The target was a DNA-binding MarR family transcriptional regulator from Nonomuraea.

Target sequence: MSSPGFELPLRLLLAFRMLIDELHAELARQGHPDIRPMHGFVMQAIGPHGTTAVELGRTLGVSKQAAGKTIDTLERIGYVERTADPHDTRRKIVRLTPYGIDALDRSARIFDTLRARWAAELGEDRLQALESDLRRMTPANLWRLDTPGWFGSL

Starting minibinder sequence: SVQEYYDELAALMKPDLAYLSEEEAEEQIDQFFPGDPEAAEAVRALRREAVAEAGGEELDEEEAEEAAAEAIFLLRAPLQILKYILRSRRSQ

Predicted complex (target, then binder):
């Protein structure tokens, strides 16, 4: 008898949330107590070279105004800054601060540690097979924050 | 069992539900469970339990608004999955 259809999304959701919760618990211990999961997605979208609020909104699938509100919060808690665009002084470049870069670098290492714990429990071959299967089933570059039922607006 | 699936999802949702005011929770209930008073009451009961267990966190108004927005963001997928679990429970 096969499991009910909702088993799969439930397991993916629980696994994702456990990893995210563990990440944020460890980030707090490593000096980043104020960062929230939504902030992590936004900071990844800003990227290493920065972006504009318009471009950020397009990447996340939200309005410029919604993107701007999240940028304001991240700036207030020290994770991003706005600087003038040297090629167009009428607009600002949103860029990660050293504190923001540190959070993302630590996040990557924490995920490596969490993956190592999963590999110890499941075996490296099984974990690699799981990741390969998920990659096969998920087309690249389809994540948007405005997708109904998956992510909220910024 | 279907009840076991419900219990697992409920445990995931409780920390986030604790950050919602009654009004914010009713907005989510109306969005996800329109015309379903049994599901609505299940979510209300779960939120009441979550608030009682949280023990209180001191947040100023801006912090509370941000925590609620984050909770709403995190609850969207769980609430969608809850629809399927509750529908399955009623079919048994």
């Amino acid at each position: 008898m096969s499991s009910p259809g909702f088993e799969l999304p439930l397991r993916l959701l629980l696994a994702f949330r456990m990893l995210i919760d563990e990440l944020h618990a460890e980030l707090a211990r490593q000096g980043h107590p104020d960062i929230r999961p939504m902030h992590g997605f936004v900071m990844q979208a800003i990227g290493p070279h920065g972006t504009t609020a318009v471009e950020l909104g397009r990447t996340l699938g939200v309005s410029k105004q919604a993107a701007g509100k999240t940028i304001d919060t991240l700036e207030r808690i020290g994770y991003v800054e706005r600087t003038a665009d040297p090629h167009d002084t009428r607009r600002k470049i949103v860029r990660l601060t050293p504190y923001g870069i540190d959070a993302l670098d630590r996040s990557a290492r924490i995920f490596d540690t969490l993956r190592a714990r999963w590999a110890a429990e499941l075996g490296e071959d099984r974990l690699q097979a799981l990741e390969s299967d998920l990659r096969r089933m998920t087309p690249a570059n389809l994540w948007r924050l405005d997708t109904p039922g998956w992510f909220g607006s910024l | 069992s279907v009840q076991e699936y419900y219990d697992e999802l409920a445990a995931l949702m409780k920390p986030d539900l604790a950050y919602l005011s009654e009004e914010e929770a009713e907005e989510q209930i109306d969005q996800f469970f329109p015309g379903d008073p049994e599901a609505a009451e299940a979510v209300r009961a779960l939120r009441r339990e979550a608030v009682a267990e949280a023990g209180g966190e001191e947040l100023d108004e801006e912090e509370a608004e941000e925590a609620a927005a984050e909770a709403i963001f995190l609850l969207r997928a769980p609430l969608q999955i809850l629809k399927y679990i509750l529908r399955s429970r009623r079919s048994q």

All structures and effects on binding were computational predictions, not measurements.

## Variant 1

In the starting binder, D16 formed a salt bridge with target R17, E63 had no stable partner, E66 bonded to target T73 and R76, and I81 lay against target P9, L10 and L13. Introduced into this parent, D16Q/E63Y/E66Q/I81V produced a predicted loss in binding. Y63 gained a hydrogen bond to target R36, but V81 lost L10 and the glutamines gave up both salt bridges, which probably outweighed that gain.

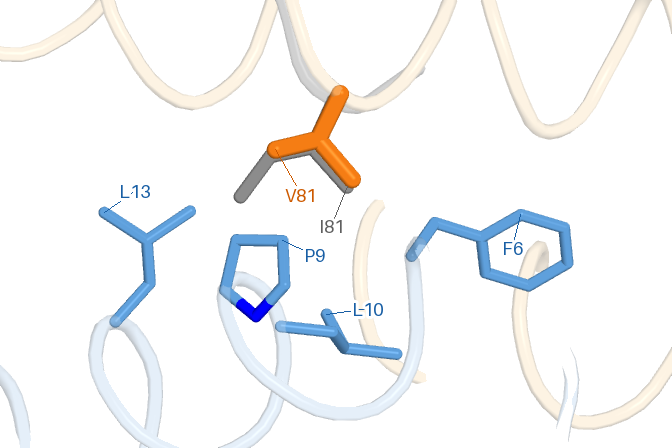
I81V near target F6, P9, L10 and L13, with the old side chain gray, the new one orange and target residues blue. The close-ups each come from a single predicted structure, whose polar contacts are dashed; a bond that most other predictions lack is treated as absent in the text.

## Variant 2

E8P/L9I/E66D/P78E replaced residues that contacted target R11, L10, T73 with R76, and L13, respectively. The variant was expected to fall short of the parent. I9 kept L10, D66 kept only R76, and E78 paired with target R17, which binder L74 no longer touched. P8 traded its salt bridge for contact with target L14 and may also have strained helix 1.

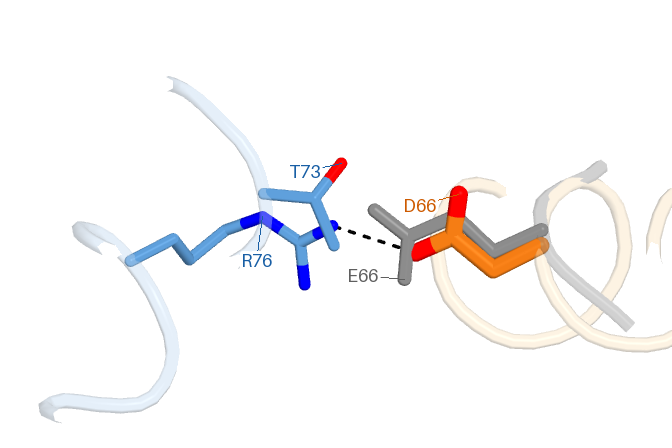
E66D beside target T73 and R76.

## Variant 3

Binder L12 rested against target L13, L14 and R17, and I81 against target P9, L10 and L13. The sequence containing L12I/I81E was predicted to bind more loosely. I12 kept the same partners, whereas E81 exchanged L10 for target F6. A carboxylate probably suited this nonpolar patch poorly.

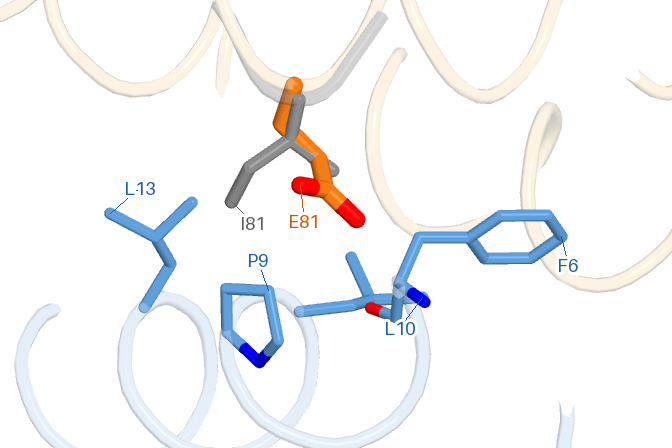
I81E among target F6, P9, L10 and L13.

## Variant 4

Binder E66 bonded to target T73 and R76, E70 lay against R36 and P37, A77 grazed L13, and I81 covered P9, L10 and L13. Introduced together, E66D/E70D/A77P/I81V produced a predicted gain in binding, and the variant became the parent. D66 kept both bonds, D70 added a hydrogen bond to the target M38 backbone, P77 met target W150, and V81 retained only L13. The shorter acid at position 70 may have fitted the backbone better, although no substitution was tested alone.

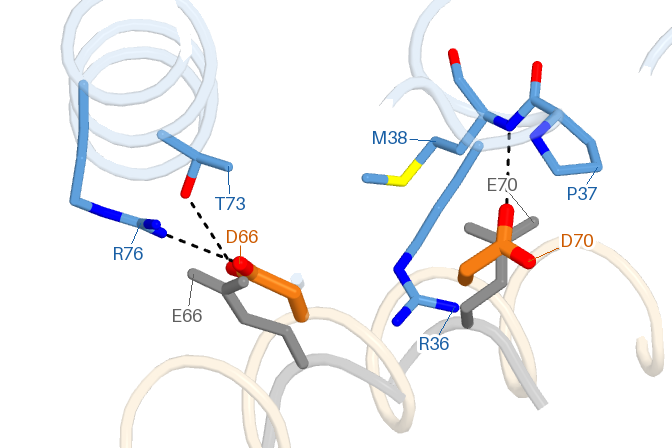
E70D and E66D with target R36, P37, M38, T73 and R76.

## Variant 5

In the new parent, D66 bonded to target T73 and R76, and L74 touched target P37. Given D66E/L74I, binding was expected to fall below that of the parent. E66 preserved both bonds and I74 added target R17, but binder D70 lost P37 and Y84 lost target F6. The altered side chains may have shifted helix 4.

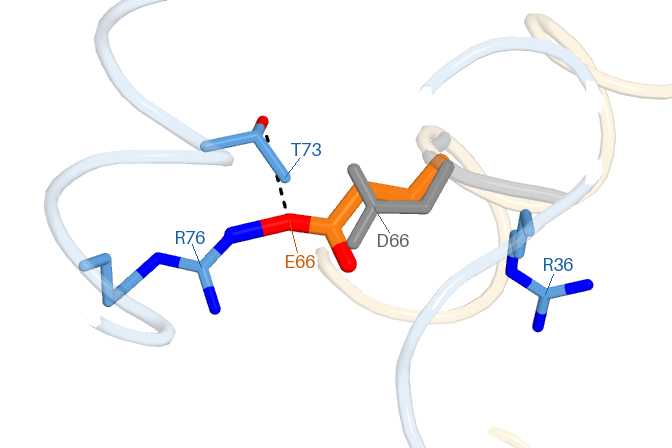
D66E near target R36, T73 and R76.

## Variant 6

Binder E8 paired with target R11, while D70 engaged target R36, P37 and the M38 backbone. The sequence containing E8D/D70H was predicted to bind much more loosely. D8 kept its salt bridge, but H70 retained only R36, and binder D66 left target T73 and R76 for R36. Losing the backbone hydrogen bond plausibly unseated this part of the helix.

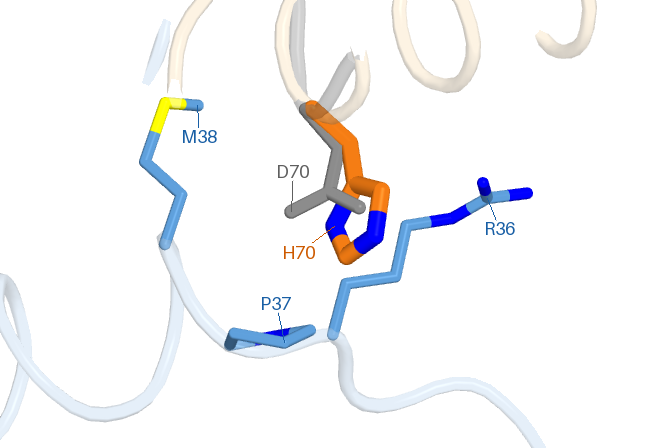
D70H beside target R36, P37 and M38.

## Variant 7

D70F/I85T replaced the aspartate bonded to the target M38 backbone and an isoleucine resting on target F6. The pair produced a large predicted loss in binding. The binder could not be placed reliably, so its new contacts were unknown, although a phenyl ring could not have supplied the aspartate's hydrogen bond.

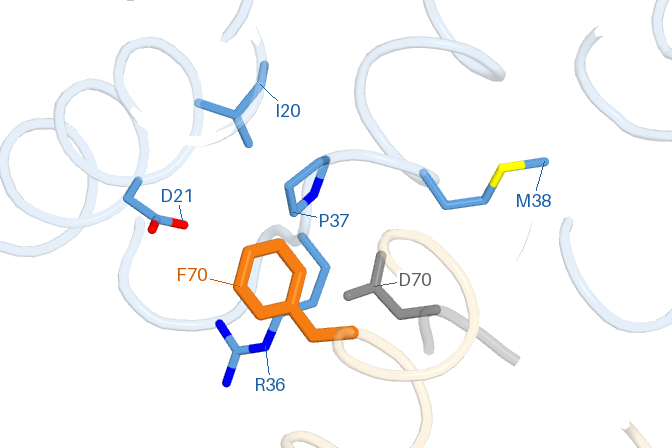
D70F with target I20, D21, R36, P37 and M38.

## Variant 8

Binder D70 held the target M38 backbone, F73 sat among target P37, M38, F41, W150 and F151, P77 touched W150, and Y84 touched target F6. Given D70L/F73V/P77V/Y84V, the variant was expected to fall far short of the parent. Its placement was too uncertain to assign contacts. Removing a polar anchor and two aromatic rings at once was a plausible cause.

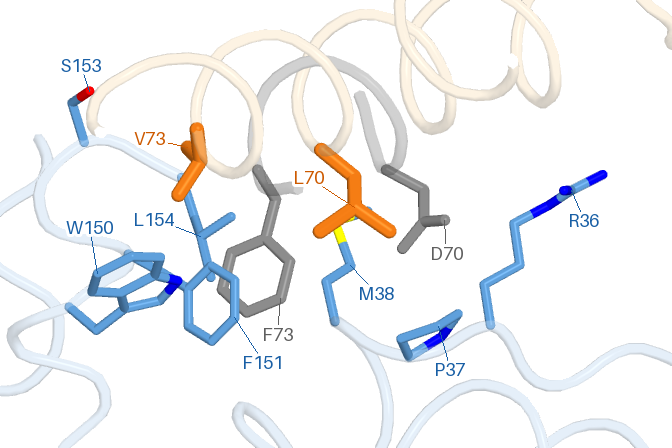
F73V and D70L with target R36, P37, M38, W150 and F151.

## Variant 9

Binder Y5 contacted target P4, F6, E7 and L10, D66 bonded to T73 and R76, A67 grazed R36, and L74 touched P37. The sequence containing Y5R/D66W/A67S/L74A was modelled as binding far more loosely. R5 paired with E7 but approached the like charge of target R11. W66 lay on target H39 and T73 without a salt bridge, and A74 made no lasting contact. These costs probably exceeded the benefit of a hydrogen bond from S67 to R36.

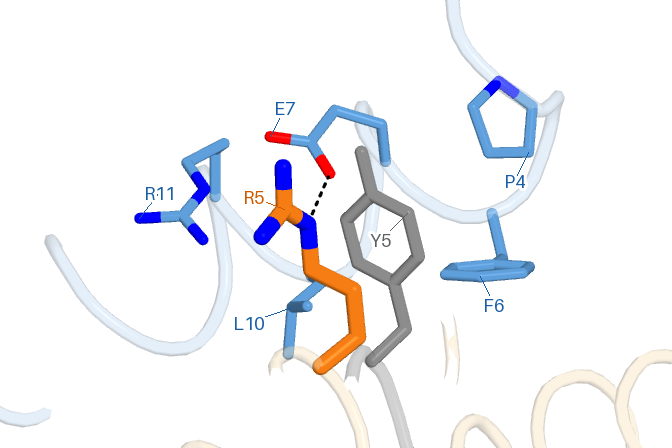
Y5R among target P4, F6, E7, L10 and R11.

## Variant 10

Binder D66 bonded to target T73 and R76, F73 filled the site around target F41, and L74 touched P37. The binder's own R76 engaged target W150 and the G149 backbone. Introduced into the parent, D66E/F73M/L74F/R76Y lowered predicted binding. E66 and F74 kept their partners, but M73 reached only target M38 and W150, and Y76 merely brushed P148. Reduced packing and the loss of backbone bonds from binder positions 70 and 76 probably contributed.

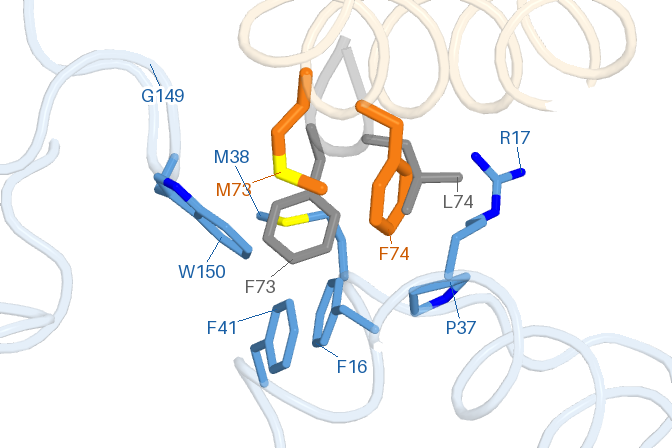
F73M and L74F near target R17, P37, M38, F41 and W150.

## Variant 11

Binder P78 lay against target L13, and S88 against target F6. Given P78A/S88A, the variant was expected to surpass the parent, and it was carried forward. A78 only skimmed L13 and A88 kept F6, while binder L74 gained target R17 and V81 gained L10. Alanine favors helices, so either substitution may have helped seat helix 4.

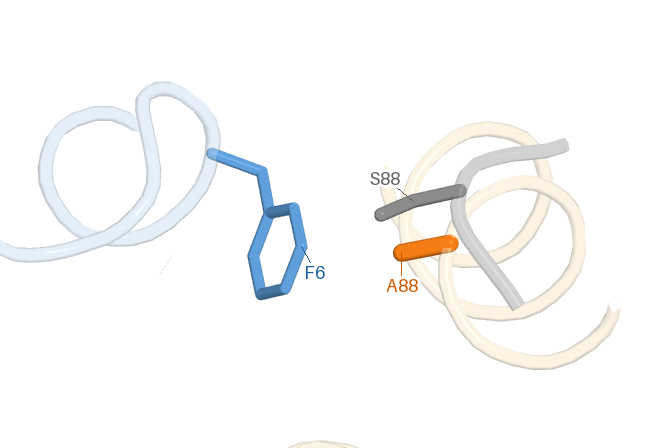
S88A beside target F6.

## Variant 12

Binder Y5 spanned target P4, F6, E7 and L10, E8 paired with R11, L12 touched L14 and R17, and I85 touched F6. The sequence containing Y5E/E8R/L12V/I85M was predicted to bind more loosely than the new parent. M85 kept F6, but V12 lost L14. Although E5 paired with R11, it sat near target E7, and R8 sat near R11, suggesting repulsion at both positions.

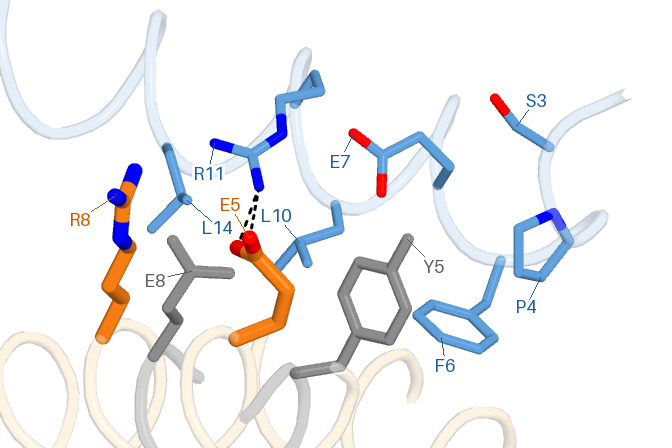
Y5E and E8R with target P4, F6, E7, L10 and R11.

## Variant 13

Binder D66 bonded to target T73 and R76, and F73 nestled among target M38, F41, W150 and F151. Introducing D66N/F73H produced a large loss in computed binding. N66 lost both bonds, while H73 gained target L154 but left F41 and W150. The two sites appeared to prefer a negative charge and a nonpolar ring, respectively, though their effects were not separated.

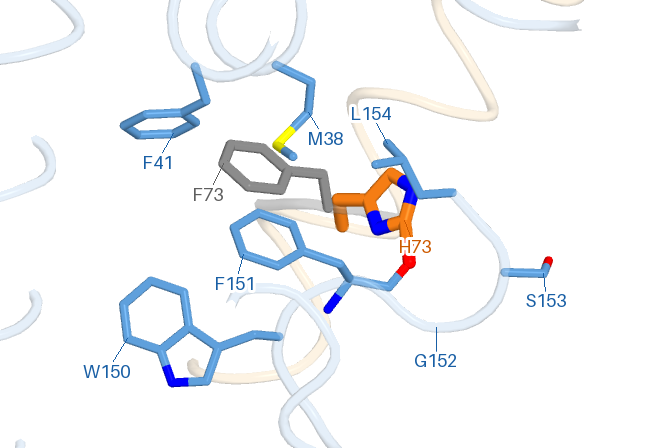
F73H among target M38, F41, W150, F151 and L154.

## Variant 14

Binder D16 paired with target R17, and L74 lay against R17 and P37. Given D16E/L74D, the variant was expected to trail the parent by a wide margin. E16 kept the salt bridge, but D74 scarcely reached either partner, and binder D66 and D70 lost target T73 and P37, respectively. Despite the nearby arginine, position 74 seemed to need nonpolar bulk more than charge.

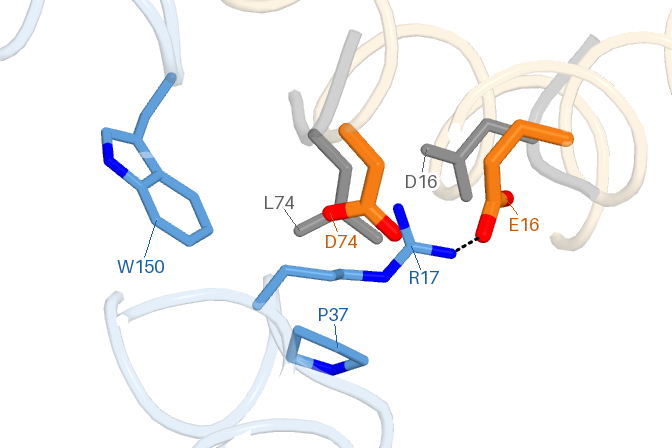
L74D and D16E near target R17, P37 and W150.

## Variant 15

Binder L12 touched target L14 and R17, and V81 touched target L10. The sequence containing L12R/V81A was predicted to bind much more loosely. R12 kept both partners and added a salt bridge to target D21, whereas A81 only grazed L13. Lost packing at L10 or a positive charge beside R17 may have contributed, but the contacts did not explain so large a drop.

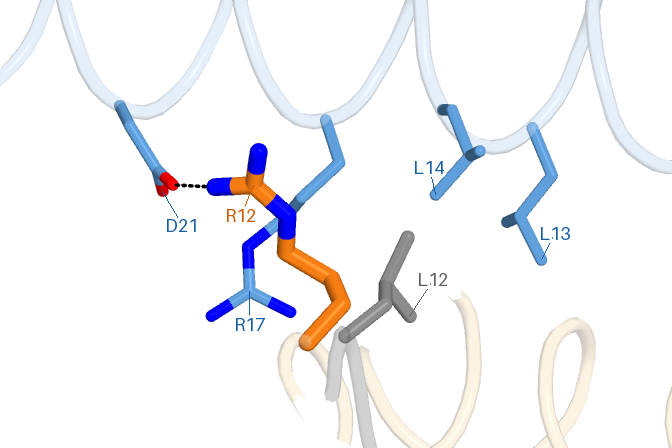
L12R with target L13, L14, R17 and D21.

## Variant 16

Binder D66 bonded to target T73 and R76, and D70 to the target M38 backbone. Introduced into the parent, D66P/D70E produced a large predicted loss in binding. P66 had no stable partner, E70 kept target R36 and P37 but lost M38, and binder E62 lost its salt bridge to target R76. Proline may have distorted the helix, and glutamate was probably too long for the backbone bond.

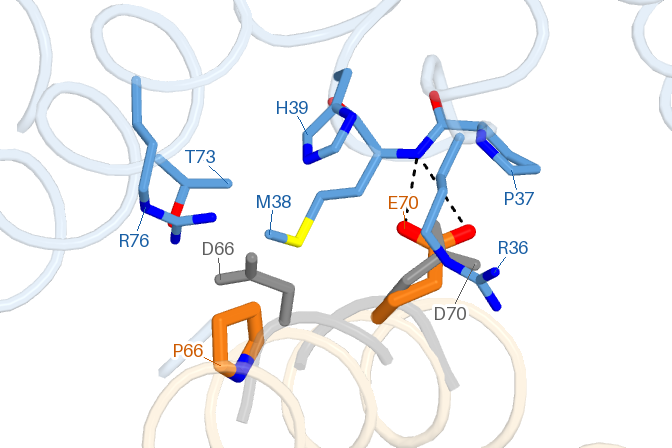
D70E and D66P near target R36, P37, M38, T73 and R76.

## Variant 17

Binder E8 paired with target R11, L9 touched L10, D66 bonded to T73 and R76, and A78 skimmed L13. Given E8Q/L9I/D66E/A78Q, the variant was expected to fall far below the parent. Q8 replaced the salt bridge with a hydrogen bond, I9 and E66 kept their partners, and Q78 made only marginal contact. Weaker attraction to R11 and lost packing between binder D70 and target M38 offered at most a partial explanation.

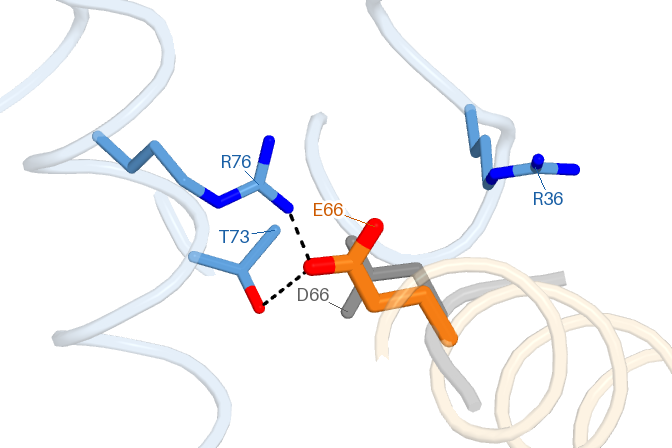
D66E beside target R36, T73 and R76.

## Final design

The best design was variant 11: SVQEYYDELAALMKPDLAYLSEEEAEEQIDQFFPGDPEAAEAVRALRREAVAEAGGEELDEEEAEDAAADAIFLLRPALQVLKYILRARRSQ

It carried E66D/E70D/A77P/P78A/I81V/S88A and was predicted to bind far better than the starting design, with a confidently modelled interface.

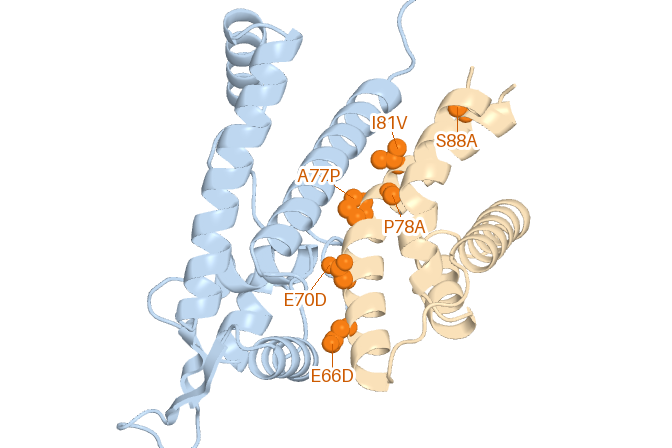
The final complex, with the target pale blue, the binder pale orange and side chains that differ from the start as orange spheres.

The predictions favored a binder that combined nonpolar packing with precisely placed acids. On helix 4, they favored a short aspartate at position 70 for the target M38 backbone, acids at 62 and 66 for target R76, phenylalanine at 73 among target M38, F41, W150 and F151, and leucine at 74 against target R17 and P37. Binder R76 bonded to the target G149 backbone, while V81, Y84, I85 and A88 covered the patch formed by target F6 and L10. On helix 1, Y5, L9 and L12 extended this packing, and E8 and D16 paired with target R11 and R17.

The predictions disfavored replacing D70, removing the charge at 66, exchanging F73 for a smaller or more polar residue, placing acids at 74 or 81, and setting like charges near target E7 or R11. Because every variant combined substitutions, these preferences remained inferences.